The starting design was a helical minibinder of 92 residues, set against a DUF362 domain-containing protein from Puniceicoccales.

Target sequence: MHRLFKFFLPILSLGGTLLTAAPDYKPDADLQAYVWEYPLNGFTEADYYAGVETSFRVYEKHASRKLGPGERKKAGIKIYTASGPGLATPKNLVKAVIEALVERGFAKSDIFIIDYDESRMRKAGYLPRESVADRTFEGVPVIALDSGDYFNENWFYDSNLPSRERLAQAIANYNMQFDSDPNDRKSFLNTPLLLDVEFWINLPMVADSDALGVSGALGNATLWNVSNNQRFFASPANAPVAAAEIGGIPELRDTWVFNIITLENYQYMGGPRYNAMYTAQEKKLWMSANPVALDYLMWKRIKRLKESQQFPVSEQDPPLFEYAKAVGLGPYDMNDLKLRRLAPASQ

Starting binder sequence: MSERERFLKIVEIRLNNIKSLYKERGHTEEGLRVILMEIKFLLEYAKIPPESEYFKLLRKAMNLLKEGKEEETKKTIEEIFSKLEEQIEKEK

Here is the predicted structure of the unmutated complex.
Amino acid sequence: MHRLFKFFLPILSLGGTLLTAAPDYKPDADLQAYVWEYPLNGFTEADYYAGVETSFRVYEKHASRKLGPGERKKAGIKIYTASGPGLATPKNLVKAVIEALVERGFAKSDIFIIDYDESRMRKAGYLPRESVADRTFEGVPVIALDSGDYFNENWFYDSNLPSRERLAQAIANYNMQFDSDPNDRKSFLNTPLLLDVEFWINLPMVADSDALGVSGALGNATLWNVSNNQRFFASPANAPVAAAEIGGIPELRDTWVFNIITLENYQYMGGPRYNAMYTAQEKKLWMSANPVALDYLMWKRIKRLKESQQFPVSEQDPPLFEYAKAVGLGPYDMNDLKLRRLAPASQ
Amino acid sequence: MSERERFLKIVEIRLNNIKSLYKERGHTEEGLRVILMEIKFLLEYAKIPPESEYFKLLRKAMNLLKEGKEEETKKTIEEIFSKLEEQIEKEK
Repeated sequence: MHRLFKFFLPILSLGGTLLTAAPDYKPDADLQAYVWEYPLNGFTEADYYAGVETSFRVYEKHASRKLGPGERKKAGIKIYTASGPGLATPKNLVKAVIEALVERGFAKSDIFIIDYDESRMRKAGYLPRESVADRTFEGVPVIALDSGDYFNENWFYDSNLPSRERLAQAIANYNMQFDSDPNDRKSFLNTPLLLDVEFWINLPMVADSDALGVSGALGNATLWNVSNNQRFFASPANAPVAAAEIGGIPELRDTWVFNIITLENYQYMGGPRYNAMYTAQEKKLWMSANPVALDYLMWKRIKRLKESQQFPVSEQDPPLFEYAKAVGLGPYDMNDLKLRRLAPASQ
Repeated sequence: MSERERFLKIVEIRLNNIKSLYKERGHTEEGLRVILMEIKFLLEYAKIPPESEYFKLLRKAMNLLKEGKEEETKKTIEEIFSKLEEQIEKEK
């Protein structure tokens, strides 16, 4: 019996270094306990800037850290466009984050906006038409992970899942033995965020998700930051594990400073692909260094909206939260959180 | 939490997630094929040897499903779940 569990030891590989995973994230427990809510007056750039600047200052105070260029000089802005343009990170929110970074001493050329899918980013208005060579938004470089050399063979998440195509073949054919191309089971990491930045800020959009339960801060920071990710979305039993394990990778996590969720638009049914029939709007920003708490609080909203519309709701919470907690990404029990409402500056 | 305790917790969470998926999708042949593949991935994650009783039961369930014996397939799947639950509890 004891020898059987000697074979249960998980193996996580980080590129060619063959690191045993360090899923033990050691958060600043005081910092990770906070979730801040900022009441928005509206969704203009100025409205977002007031909330974003307050979020930066609150983070800097509680982290005892100034968010400046530092040694690496660069900052990353991880947006979310995968649901389609109707549920993409708002341009006015991103403009506000750019402004907050410029005020902290970043040159615009040293800030970048990044997401996975070039086509989705273009449709959301973050990239010009394909005939235009200048790939900037508001003077800031734009990176699409699927359209360049933004992965490095030495930095990968290793999983026993094959590619989406081979997974589908295996299921259809009852094939318990399929060809194991070593690269078929690797997800290469977002090297701009892993290697190049002083820090990055996560700007997800929230939808319900069959694969994750909720697509939000965790999914945007993890599954949408790696190659060969469609295998995870095709496997709901494995997507939450992969998200948690990727999020626990120290080199990615150590540059990931906080998350901002706008409630300008979120989706409670039929997600994660945009469906205008099942969206909600609140004039609020949420900010936290704890992505697990943010996604859990949004899940509770999604659950309540599904119930109010008489949609089916799973009796169990998505397993994402326990996986992410288990690897140290943060608590989500309400008794472990410090929920704070921020006051807008007096006018 | 030790690395061993974290590993056991993750295995337990994965098993419970597969059981939830089984409750949702285990009423069709296609759903049962997905469940059997997810069990395979869990056993591989846990580094369980291919000659183990767990893999023997998995192969038995696959053959039963190919023969259209859905109720016997479900019983075999539930036996795998029960044995894994028992093993996890013993390791705690």

The binder's first helix lay along target residues E322 and Y323 and reached across to N238 and V241. Its second helix presented M37 and F41 to a largely hydrophobic surface running from target L161 to F178. The third helix covered target Y174 and M176, while scattered contacts held the target's N-terminal segment. All structures and changes in binding described here were computed, and none was measured. Each candidate was made from, and compared with, the best design so far, termed the reference.

The first candidate combined N17G, L58F and E91P, and predicted binding favored the reference. N17 had hydrogen-bonded to the backbone of target P236 and A237, L58 had packed on target M176, and E91 on target F5. The candidate could not be placed with confidence. Glycine and proline both tend to destabilize helices, but no single mutation could be blamed.

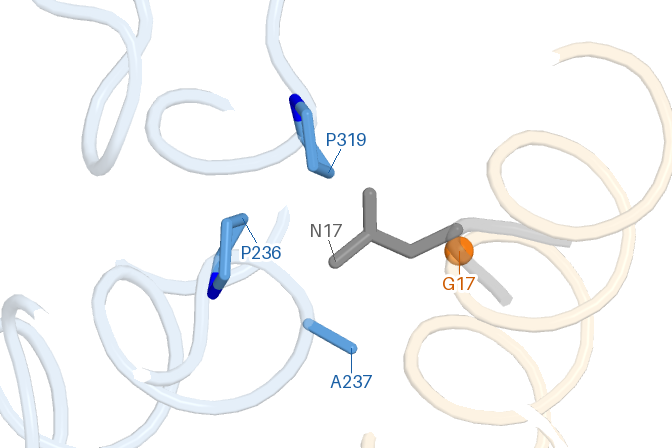
N17G near target P236, A237 and P319, with the old side chain in gray, the new in orange and target residues in blue. The close-ups each come from a single predicted structure, whose polar contacts are dashed; the text follows the consensus of the predictions, so the two can differ.

L21T was predicted to impair binding. L21, in the first helix, had only grazed target A237, and with threonine no reliable pose emerged. So marginal a contact hardly explained the loss; the leucine may instead have supported the binder's own fold.

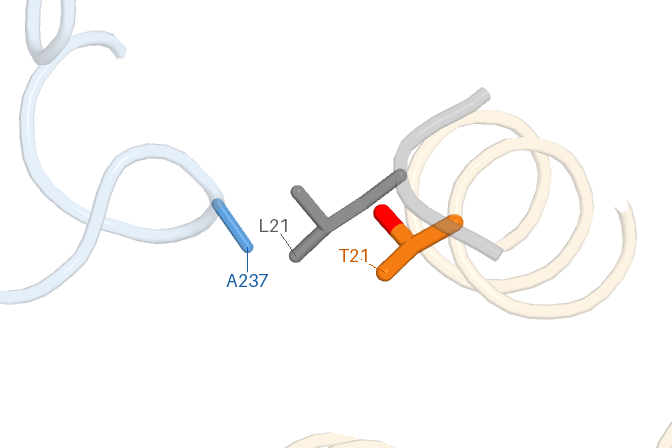
L21T beside target A237.

For R33K, Y45Q and E91D together, computed binding was essentially unaltered. K33 lost the arginine's hydrogen bond to target Y174 but packed on I171 and Y174. Q45 gave up the tyrosine's hydrogen bond to target E245, and D91 bonded to the backbone of target F5. The changes were either minor or offsetting, and none was kept.

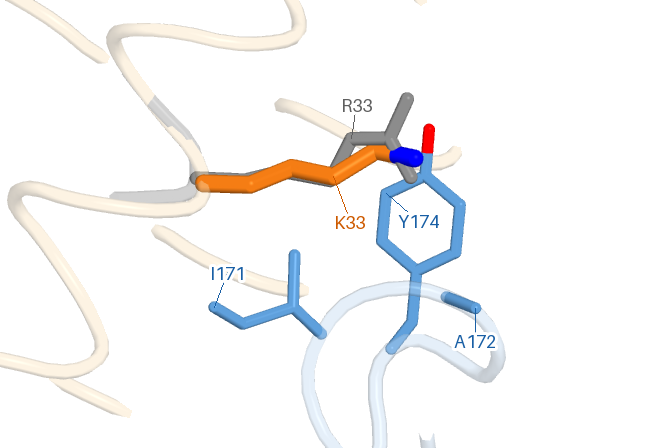
R33K with target I171, A172 and Y174.

Set against the reference, F41W held a large advantage in predicted binding. This second-helix phenylalanine had packed on target L161, P162, L167 and F178, with a backbone hydrogen bond to N160. Tryptophan kept the first three partners, packed on N160 and left F178. The pose shifted, bringing binder L36 and M37 onto target Y174 and binder F55 onto M176. The broader indole ring probably filled this hydrophobic site better, and the candidate became the reference.

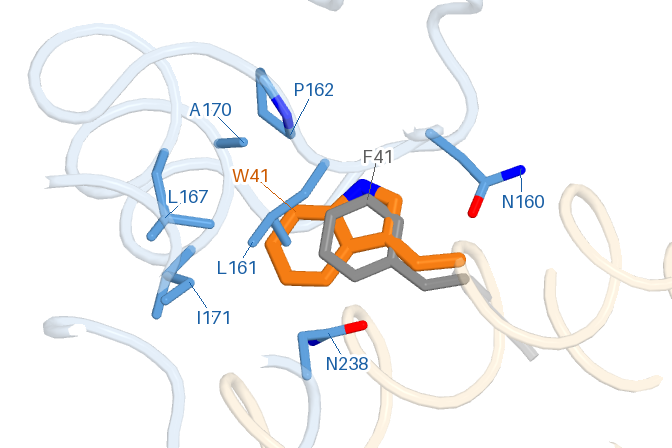
F41W among target N160, L161, P162 and L167.

The candidate carrying V11I, E44R and M62F was predicted to be severely impaired in binding. V11 had made no steady target contact, E44 had packed on target F178, and M62 had lain across target Y174, N175 and M176. All three substitutions added bulk, but without a dependable pose the cause could not be located.

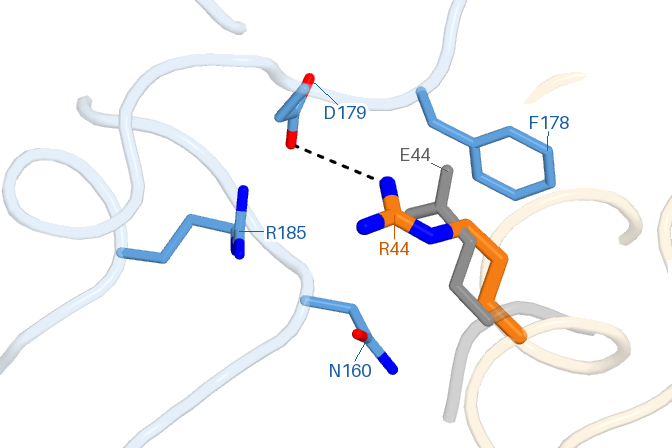
E44R near target N160, F178, D179 and R185.

The calculation for R25K, R33K and M62F gave much weaker binding. R25 had no stable partner on the target, whereas R33 and M62 had both rested on target Y174. Again the complex could not be modelled confidently. M62F was common to this candidate and the preceding one, although neither tested it alone.

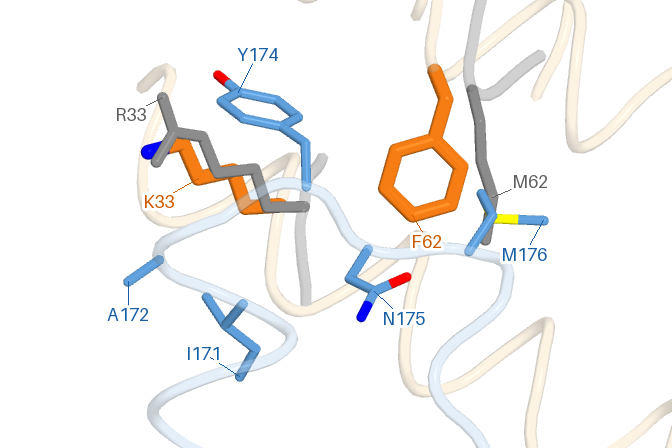
M62F and R33K around target I171, Y174, N175 and M176.

With K40M, E44G and I48A, the predicted advantage lay heavily with the reference. K40 had packed on target M176 and F178 and hydrogen-bonded to the backbone of Q177. E44 had also met F178, and I48 had brushed target L4. No trustworthy pose was found. Methionine cannot supply lysine's hydrogen bond, and glycine removes packing while loosening a helix, so either could have contributed.

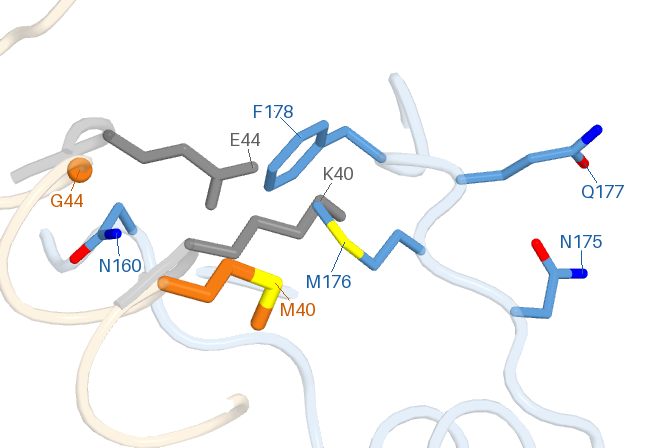
K40M and E44G near target M176, Q177 and F178.

Binding of the I10V, K40R and M62I candidate was predicted to be greatly impaired. V10 still met target Y323, but binder R14 lost its packing and backbone hydrogen bond there, and binder I13 left target E322. R40 kept target M176 and bonded to the backbone of N175 instead of Q177, losing F178. I62 no longer reached target N175. A poorer seating of the first helix was one plausible cause.

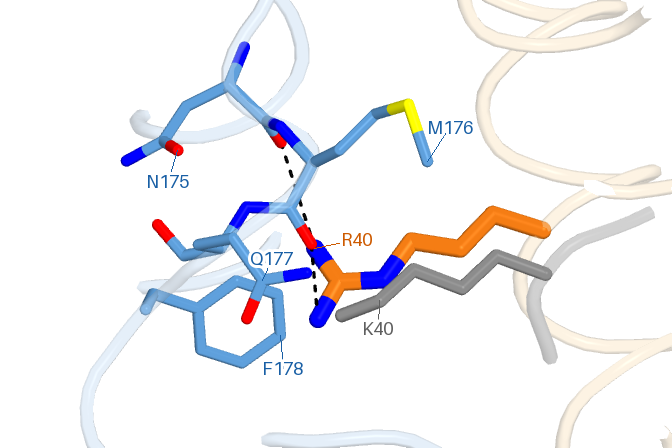
R40, from the mutation K40R, beside target N175, M176, Q177 and F178.

Computed for F7R, R14Y and T73A was tighter binding. In the first helix, R7 retained packing on target F8 and added a salt bridge to target E245. Y14 preserved the arginine's contacts with target N238, V241 and Y323, and also packed on A237 and N238. Position 73 stayed away from the target. Charge pairing and broader ring packing were both reasonable explanations, and all three mutations entered the reference.

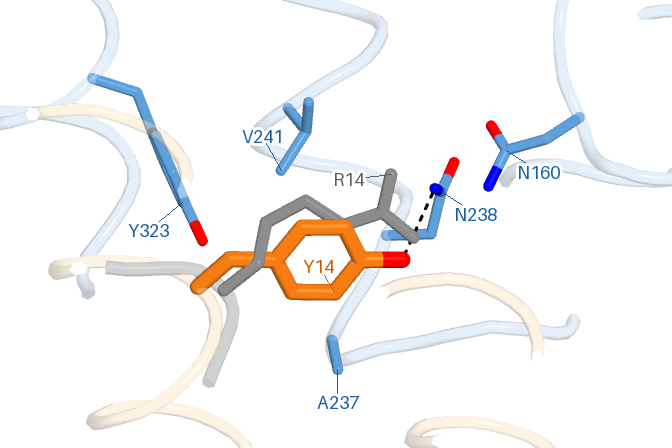
R14Y among target A237, N238, V241 and Y323.

R7F, V11A and Y14R lost to the reference by a wide margin in predicted binding. The two reversions removed the salt bridge to target E245 and the tyrosine's packing on target A237 and N238, while A11 lost the valine's contact with target F8. The result supported the preceding gain, although the shortened side chain at position 11 may have added to the cost.

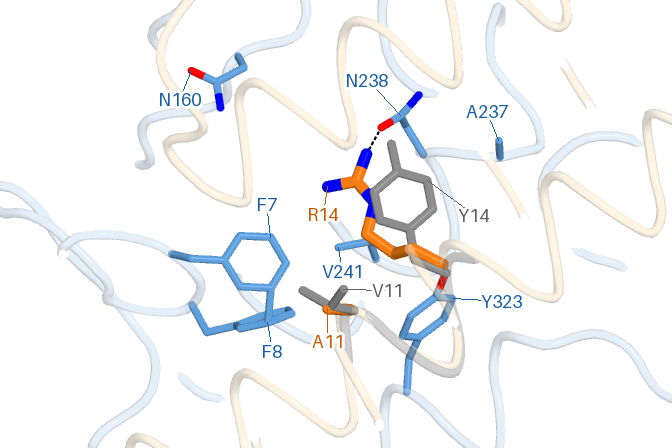
Y14R and V11A with target F7, F8, N238, V241 and Y323.

E44R, on its own, was predicted to improve binding. The glutamate had packed on target N160, and the longer arginine reached F178 as well. Binder Y14 gained a hydrogen bond to target N160, and binder M37 settled on target A170 and M176. The added packing apparently outweighed the like charge of nearby target R185. E44R was carried forward, its earlier appearance among three mutations having been a poor guide to its effect here.

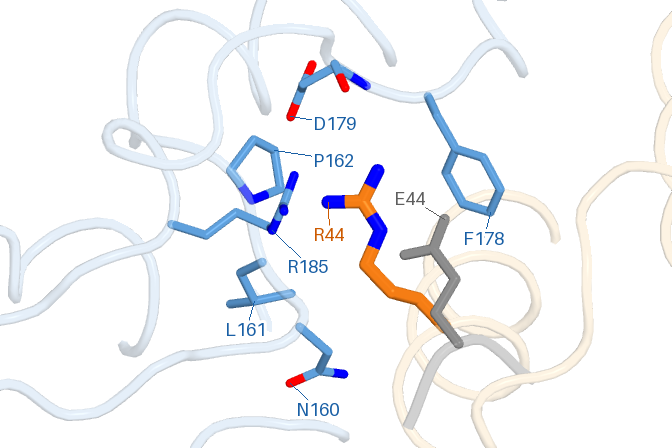
E44R with target N160, F178 and R185.

For I48D, the computation returned about the same binding. This loop isoleucine had scarcely touched target F178, and the aspartate lay against target L4. Tolerance of a charge in place of a hydrophobic group suggested a peripheral position, and the reference stood.

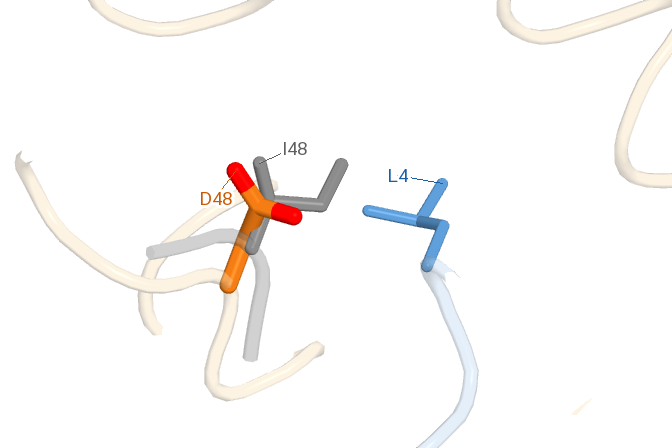
I48D beside target L4.

I13T likewise tied with the reference in predicted binding. Both side chains packed on target Y323 from the first helix, so a smaller, partly polar branched residue seemed sufficient. Isoleucine was retained.

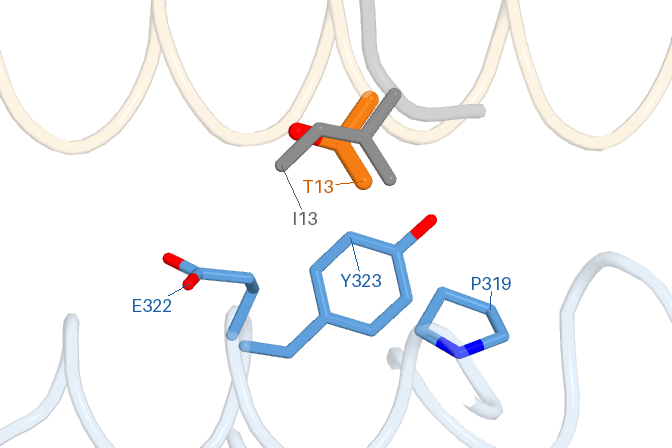
I13T near target P319, E322 and Y323.

The K47V, M62F and L65V candidate showed improved binding in the prediction. Position 47 remained marginal, F62 kept target Y174 but left M176, and V65 withdrew from Y174. The pose shifted, so that binder W41 reached target A170, binder R6 bonded to the backbone of target A326, and binder S20 to target Q316. The gain may have come from this reseating more than from the new side chains. All three were adopted, showing that F62 was acceptable in this setting.

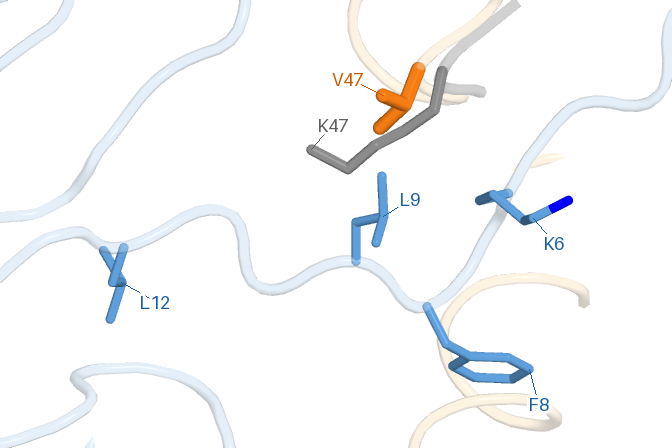
K47V near target K6, F8, L9 and L12.

Computed binding for M37I was far weaker. Isoleucine packed on target A170 and I171 just as methionine had, but binder W41 lost A170, and renewed contacts with target Y174 and M176 did not compensate. A rigid, β-branched side chain one helical turn from the tryptophan may have disturbed a fit that flexible methionine allowed. M37 was kept.

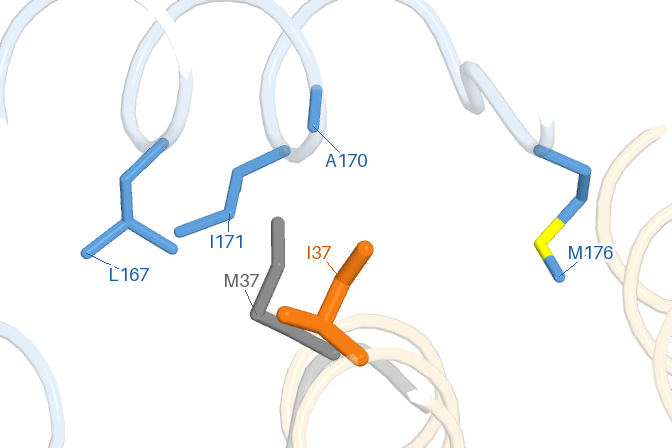
M37I with target L167, A170, I171 and M176.

Between the reference and the G31S, R33K and K92R candidate, predicted binding favored the reference. Positions 31 and 92 made no steady target contact. K33 bonded to the backbone of target I171 and packed on Y174, where the arginine had only skimmed I171. However, the pose shifted, binder W41 again left target A170, and binder I48 and Q87 left target F5. These losses probably outweighed the local gains.

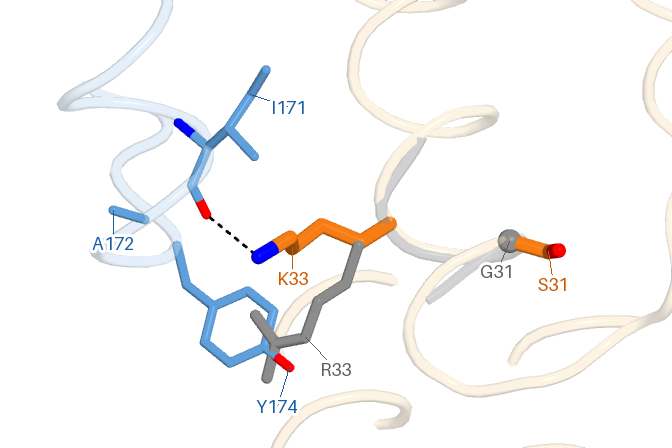
R33K and G31S with target I171, A172 and Y174.

The best design overall therefore carried F7R, R14Y, F41W, E44R, K47V, M62F, L65V and T73A. Its interface was modelled with confidence, and its predicted binding was far better than that of the starting design.

Final binder sequence: MSERERRLKIVEIYLNNIKSLYKERGHTEEGLRVILMEIKWLLRYAVIPPESEYFKLLRKAFNLVKEGKEEEAKKTIEEIFSKLEEQIEKEK

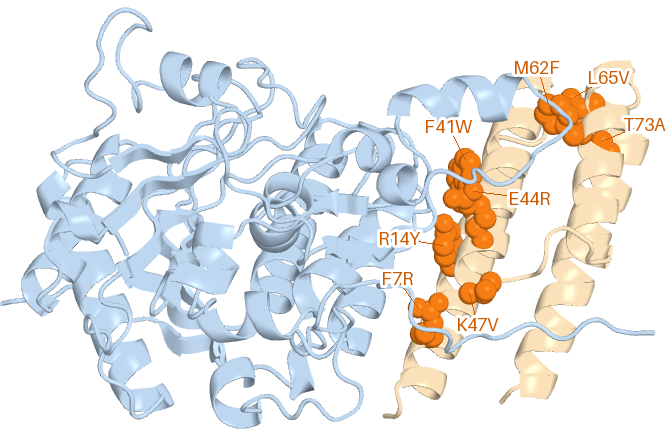
The final complex, with the target in pale blue, the binder in pale orange and side chains that differ from the start as orange spheres.

For this target, the predictions favored an interface centered on the binder's second helix. They preferred tryptophan at position 41, against target L161, P162, L167 and A170, with flexible methionine at 37 on target A170 and I171, and arginine at 44 along target N160 and F178. Each of these preferences rested on a single mutation. On the first helix, the favored pairing was arginine at 7, opposite target E245, and tyrosine at 14, against target A237, N238 and V241, although their contributions were never separated. Binder positions 13 and 48 tolerated the polar residues tried.

The predictions argued against isoleucine at binder position 37 and threonine at 21. With less certainty, because the mutations came in groups, they also discouraged introducing glycine or proline into helices, or replacing binder V11 or K40. Extra contacts with target Y174 were no reliable sign of better predicted binding, and did not rescue candidates in which the tryptophan lost its packing on target A170.